# Reshaping a nanobody interface against a MIP18 family-like protein

The target is a bacterial MIP18 family-like domain-containing protein.

Target sequence: MINTETVLKALEDVVDPELGYSVVELGLIYRVKVEGKRVEIDFTLTSFGCPLADLLTADIEAAVRSLHPAAEPVTTLVWDPPWGPERMNEEARLDLGYPV

Starting nanobody, numbered sequentially along the chain: EVQLVESGGRLVRTGGSLRLSCAASGRISGIYYVGWFRQAPGKEREVVAAIYWDDGSPWHADFVKGRFTISRDNAKNTVYLQMNSLKPEDTAVYYCAAIARRSGGRNITEYWGQGTQVTVSS

Computed backbone of the complex, before any changes:
């Protein structure tokens, strides 16, 4: 079943290779919209980098397709609002040395 | 990792039949499913059929049900797409792809073949 909850669960397996935490744990997923098999995802990055943007886009789309062969991910890289460490969950902030 | 090689695409007449093959090799134990996808000129890529790796359950898109059948030869790790009653609108490049976990366990990714051309003439 494709819904916001199952999509976010699948995205917990998409790991930022620089930080070692999922895109969900890092607060990189700004929006998820599900319309049947169409899944719109707005995401951001912790820093600039075209090679990392392409990798995470591909991994986000693969995670969505793992829910159903007919899933149609539509990903958009967004920069507004800018990402900050306050978006990370508490575990990630503590492990990476940020104040709680 | 997973490697996929498609074969079998060619020119056929309307109403004809064709079987595509997709040979999978490498780290195949992490595969969730293998699917056939197609892309016609000027159109978005679309899924045609998929077969789940663990139990061999097939899934077919509604627009090909009754005409196309996906299957798997477990001994050869080869996935087939039997295409019957072909129509000109089936003309496309057909790709096989595996949805699988990367080596090292967490991330899911897609492994794609190079594609094979199917052309259905009037």

Every structure and effect on binding described here comes from computation, and none has been measured in an experiment.

## CDR1 and CDR3 on the target's backbone

Candidate 1 makes Y33P+R106G in the starting nanobody and is predicted to bind far worse. Before the change, Y33 in CDR1 hydrogen-bonds to the backbone of target R65 and rests on P69, while R106 in CDR3 bonds to the backbone of target E12 and touches V15. Neither new residue has a side chain able to make these bonds, and the mutant cannot be placed reliably. The starting nanobody remains the parent, the best design so far.

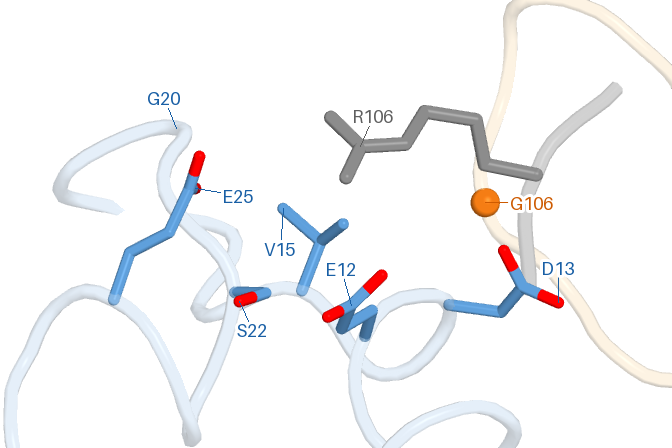
R106G near target E12, D13 and V15, with the old side chain in gray, the new residue in orange and the target in blue. These views use one predicted model apiece and draw its polar contacts as dashes; a bond that most other predictions lack is treated as absent in the text.

Candidate 2, Y33L+N107D, is also predicted to bind much worse. The parent's N107 lies against target V14 and V15, hydrogen-bonding to the V15 backbone and to D59. Aspartate would bring a negative charge beside that carboxylate, while leucine lacks the hydroxyl of binder Y33. Either could explain why no dependable binding mode emerges.

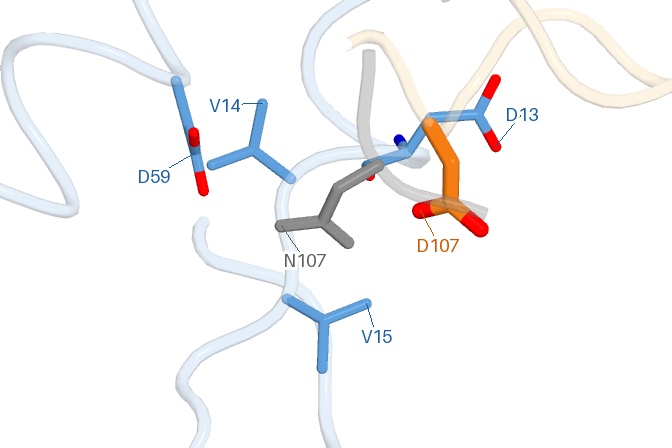
N107D laid onto the parent's pose, beside target V14, V15 and D59.

## CDR2 around target P69

In candidate 3, A50F+N107L is predicted to weaken binding. Binder A50 touches target P69, and the larger phenylalanine reaches H68 too. Binder L107 replaces the asparagine's hydrogen bonds with packing against target D13, V14, D59, A62 and A63. The nanobody shifts: its Y32 and Y33 meet target S66 and its F37 meets P69, but its Y52 and W59 both leave P69. Bulk at position 50 may be displacing these aromatic neighbors.

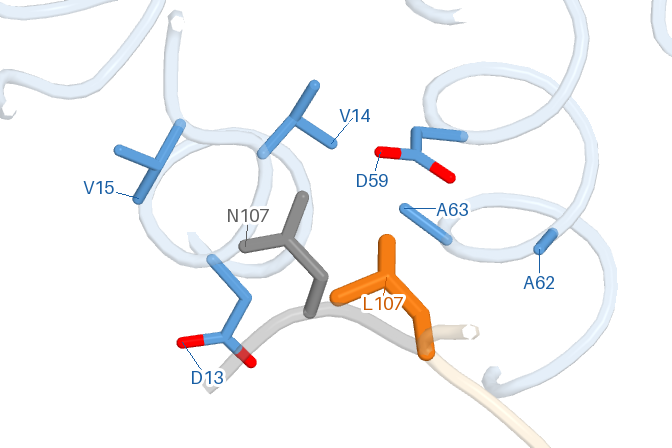
N107L among target D13, V14, V15, D59, A62 and A63.

Candidate 4 carries Y52R+W59Y and is predicted to bind far worse. Both original rings lie on target P69, with the tryptophan also covering H68 and A70. Aromatic faces pack well against proline, so substituting a flexible cation and a smaller ring plausibly loosens this patch. The mutant's position on the target is uncertain.

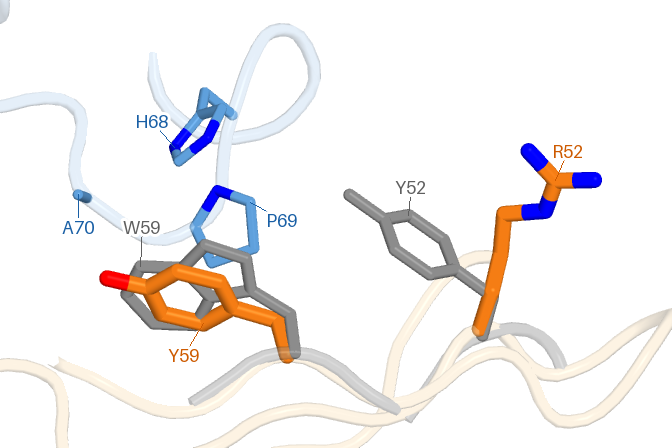
Y52R+W59Y superimposed on the parent's pose at target H68, P69 and A70.

A50L+R102L, candidate 5, is predicted to weaken binding greatly. It removes the salt bridge from binder R102 to target D59 and puts a larger side chain where alanine meets target P69. With no trustworthy model of the complex, lost charge pairing and crowding both remain possible causes.

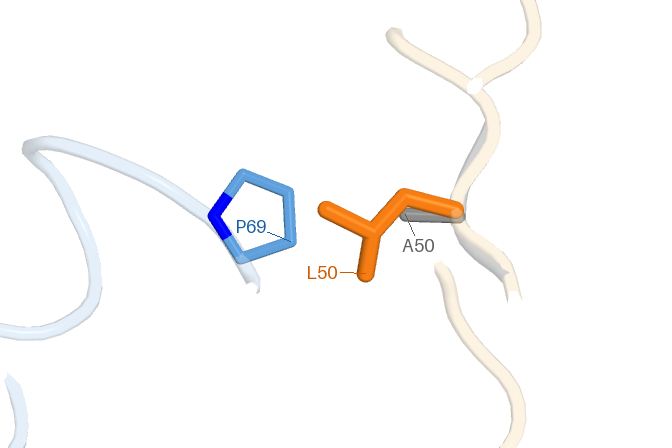
A50L beside target P69, laid onto the parent's pose.

## CDR3 at target D13, CDR1 at the helix end

Candidate 6, R106H+N107G+I108T, is predicted to bind better and becomes the parent. Binder H106 gives up the arginine's bond to the target E12 backbone, bonds to D13 instead and still touches V15. Binder G107 loses the asparagine's contacts, but its backbone now hydrogen-bonds to target D13, including a main-chain pairing. Binder T108 retains the isoleucine's contact with target A62, though not with S66.

Elsewhere, binder Y32 and Y33 settle against target S66, and binder Y52 trades packing on target P69 for a bond to the L67 backbone. Glycine may let the loop approach the target more closely, although the gain belongs to the three mutations together.

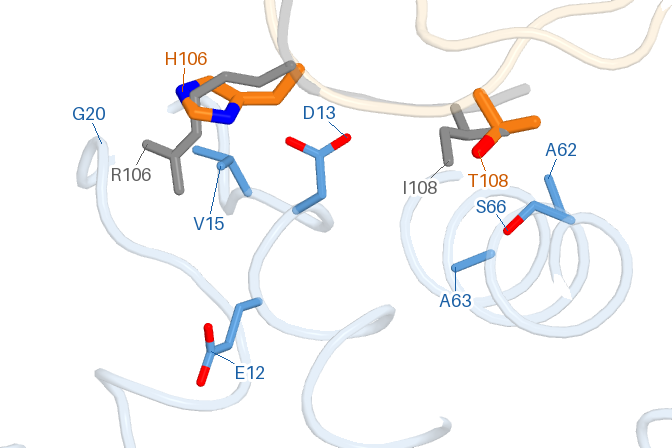
R106H and I108T with target E12, D13, V15, A62 and S66.

With Y33D+A50S, candidate 7 is predicted to bind far worse than this new parent. Binder Y33 now spans target S66, H68 and P69 while bonding to the R65 backbone. Aspartate is probably too short and polar to do the same, and serine adds a hydroxyl to the nonpolar contact between binder A50 and target P69. No convincing complex results.

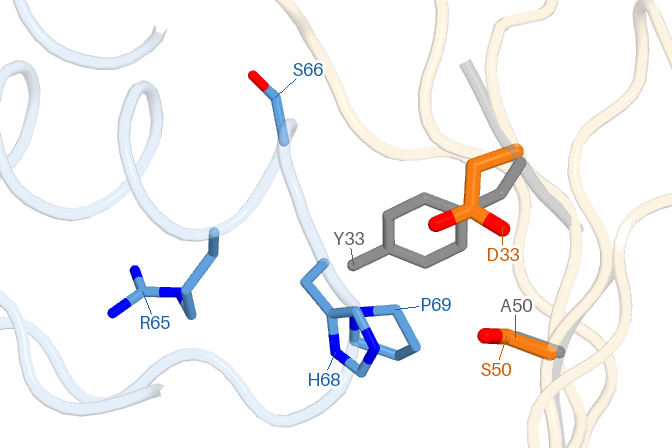
Y33D+A50S overlaid on the parent's pose near target R65, S66, H68 and P69.

Candidate 8 introduces Y33Q+H106Y, which is predicted to weaken binding sharply. Glutamine can donate a hydrogen bond but has no ring to lay over target H68 and P69. Tyrosine might also fit poorly where binder H106 meets target D13 and V15. The mutant lacks a reliable pose in which to check either idea.

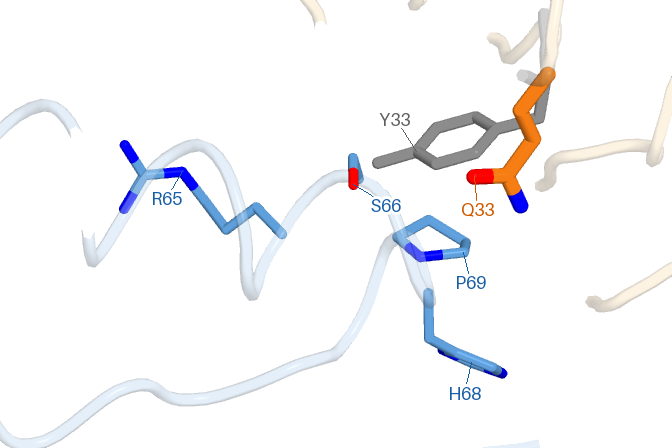
Y33Q laid onto the parent's pose, facing target R65, S66, H68 and P69.

Candidate 9, I99V+H106R, is predicted to bind worse. Valine preserves the contact of binder position 99 with target S66. The restored arginine regains the target E12 backbone and forms a salt bridge with D13, yet binder G107 loses a hydrogen bond to that same aspartate. A new salt bridge may not repay the disturbance to a neighboring bond, though the smaller valine could also contribute.

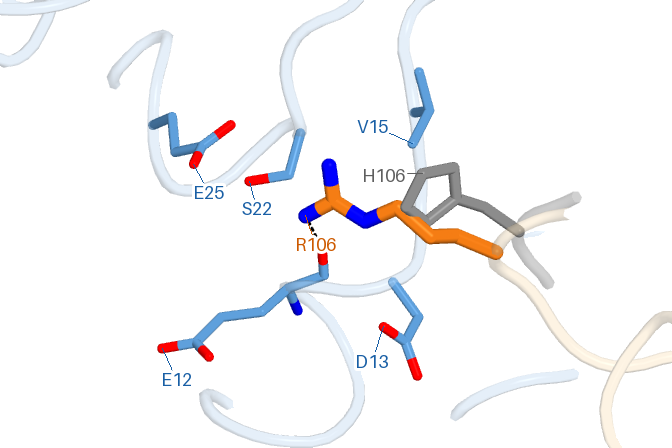
H106R next to target E12, D13 and V15.

## The aromatic residues at target H68

For candidate 10, Y52F+E110T is predicted to strengthen binding, and both mutations pass into the parent. Without its hydroxyl, binder residue 52 stops bonding to the target L67 backbone and lies against H68 and P69, suggesting that ring packing matters more here. Binder E110, which initially pairs with target R65, has no persistent contact by this stage, and threonine makes none either.

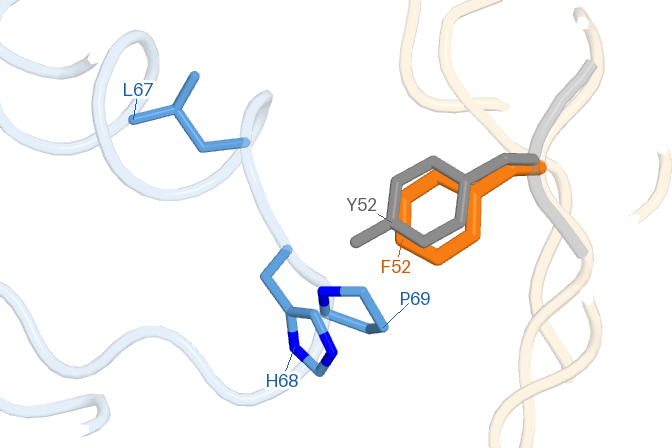
Y52F alongside target L67, H68 and P69.

Candidate 11 combines Y32I+R101I+T108I and is predicted to bind much worse. Binder I32 only grazes target S66, where tyrosine packs, and binder I101 forfeits the arginine's salt bridge to target D13. Binder I108 touches target A62 and S66, as threonine does in this parent, so it adds no new partner. The losses spread: binder Y33 and F52 both leave target H68, and the tyrosine also leaves S66.

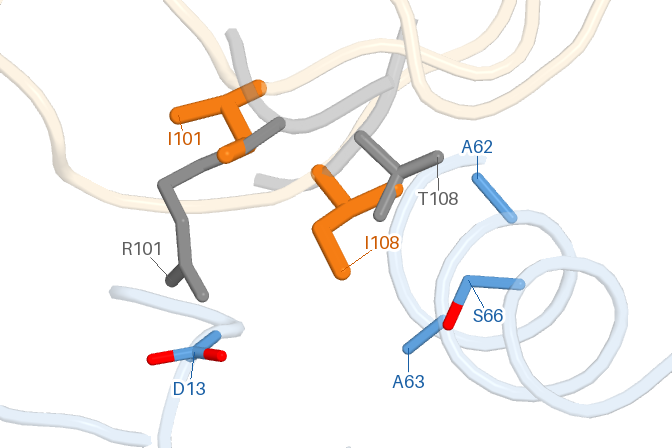
R101I and T108I with target D13, A62, A63 and S66.

Y33Q+W59Y in candidate 12 is predicted to weaken binding severely. Binder Y33 and W59 both enclose target H68 and P69 in the parent. Removing one ring and shrinking the other probably leaves too little complementary surface, consistent with the absence of a well-defined complex.

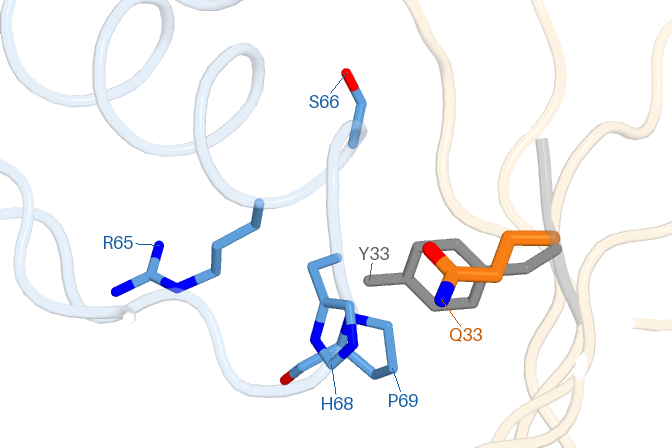
Y33Q superimposed on the parent's pose by target R65, S66, H68 and P69.

Candidate 13, Y33W+G107H, is predicted to bind worse. Tryptophan keeps the bond to the target R65 backbone and the contact with P69, but exchanges S66 and H68 for packing on R65. Binder H107 touches target V15 and loses the glycine's bonds to D13. Binder T108 picks up a backbone bond to target D13 and a contact with A63, but binder H106 loses its packing and binder F52 leaves target H68. The loop appears to rearrange around the added side chain.

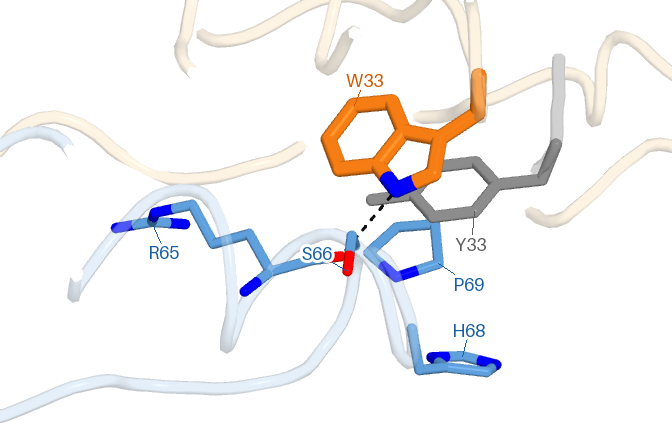
Y33W against target R65, S66, H68 and P69.

## The periphery and center of the interface

Candidate 14, I28T+T109S, is predicted to bind better and takes over as the parent. Neither binder position touches the target consistently, before or after mutation, so the contacts do not explain the gain.

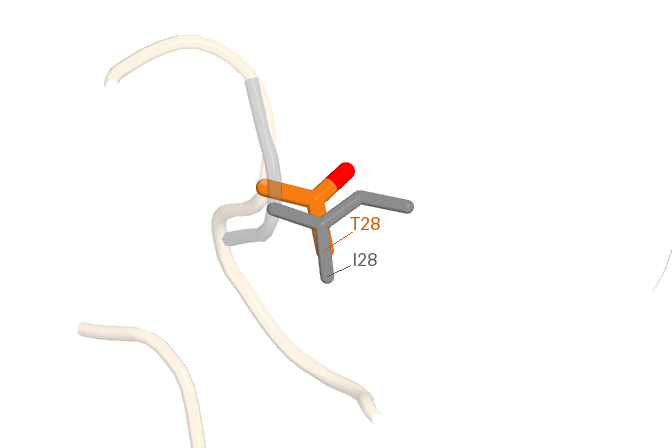
I28T in CDR1, with no target residue close enough to draw.

Candidate 15 makes F52L+T108L and is predicted to bind far worse. One leucine removes the flat ring lying on target H68 and P69, and the other adds bulk where threonine meets target A62. The complex cannot be modelled with confidence, suggesting that hydrophobicity alone is insufficient at one or both sites.

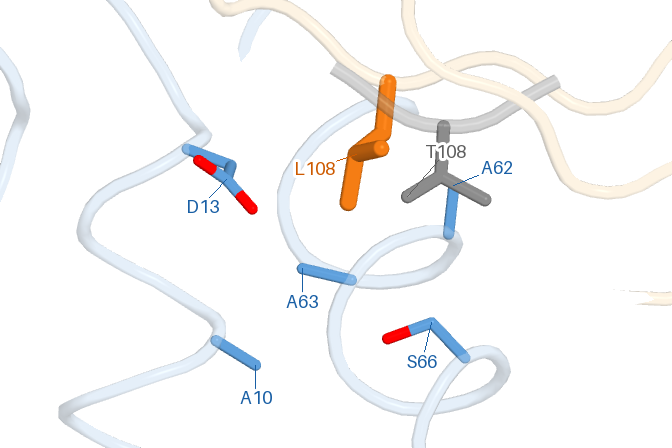
T108L near target D13, A62, A63 and S66.

In candidate 16, Y33N+F52T+G105H is predicted to weaken binding greatly. Short polar side chains replace two rings that cover target H68 and P69, and no reliable placement remains. Lost aromatic packing is a likely cause, although binder G105, which has no lasting target contact, could matter for loop shape.

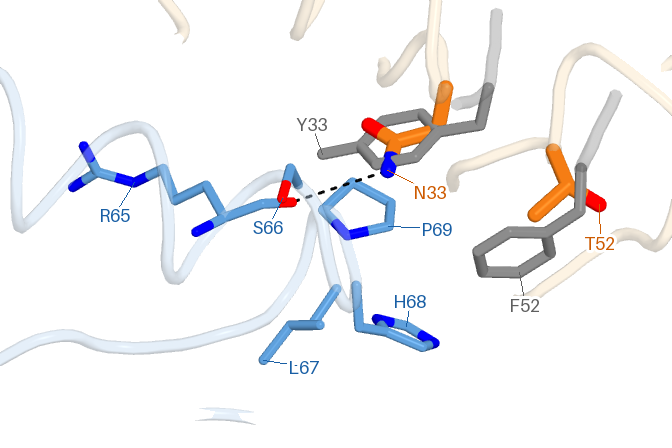
Y33N and F52T with target R65, S66, L67, H68 and P69.

## The interface as a whole

The best design is candidate 14, carrying I28T+Y52F+R106H+N107G+I108T+T109S+E110T. It is predicted to bind far better than the starting nanobody, and its interface is modelled with confidence.

Final sequence: EVQLVESGGRLVRTGGSLRLSCAASGRTSGIYYVGWFRQAPGKEREVVAAIFWDDGSPWHADFVKGRFTISRDNAKNTVYLQMNSLKPEDTAVYYCAAIARRSGGHGTSTYWGQGTQVTVSS

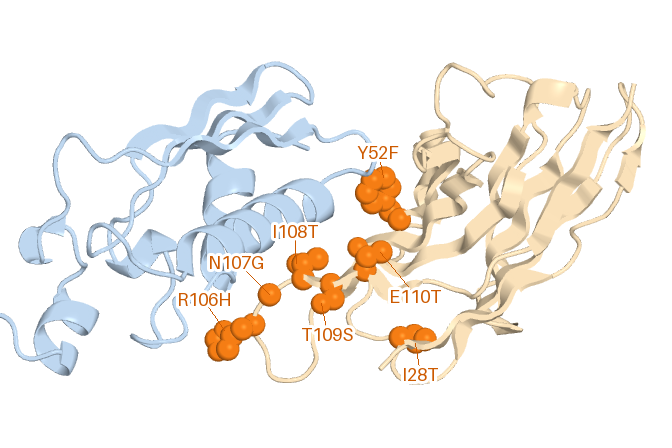
The final complex, with the target pale blue, the binder pale orange and side chains that differ from the start as orange spheres.

The predictions favor an aromatic enclosure for target H68 and P69, built from binder Y33, F52 and W59, with V47 and a small A50 alongside. Tyrosine suits position 33, apparently because it combines broad packing with a bond to the target R65 backbone. Binder Y32 and I99 extend this surface over target S66.

In CDR3, they favor H106 against target V15, a glycine at 107 whose backbone bonds to target D13, a compact T108 on target A62, and a positive R102 opposite target D59.

They disfavor nonaromatic replacements at binder positions 32, 33 and 52, a smaller ring at 59, added bulk at 50, 107 or 108, and loss of arginine at 101 or 102. Because every candidate changes several residues, each of these preferences is an inference from combinations.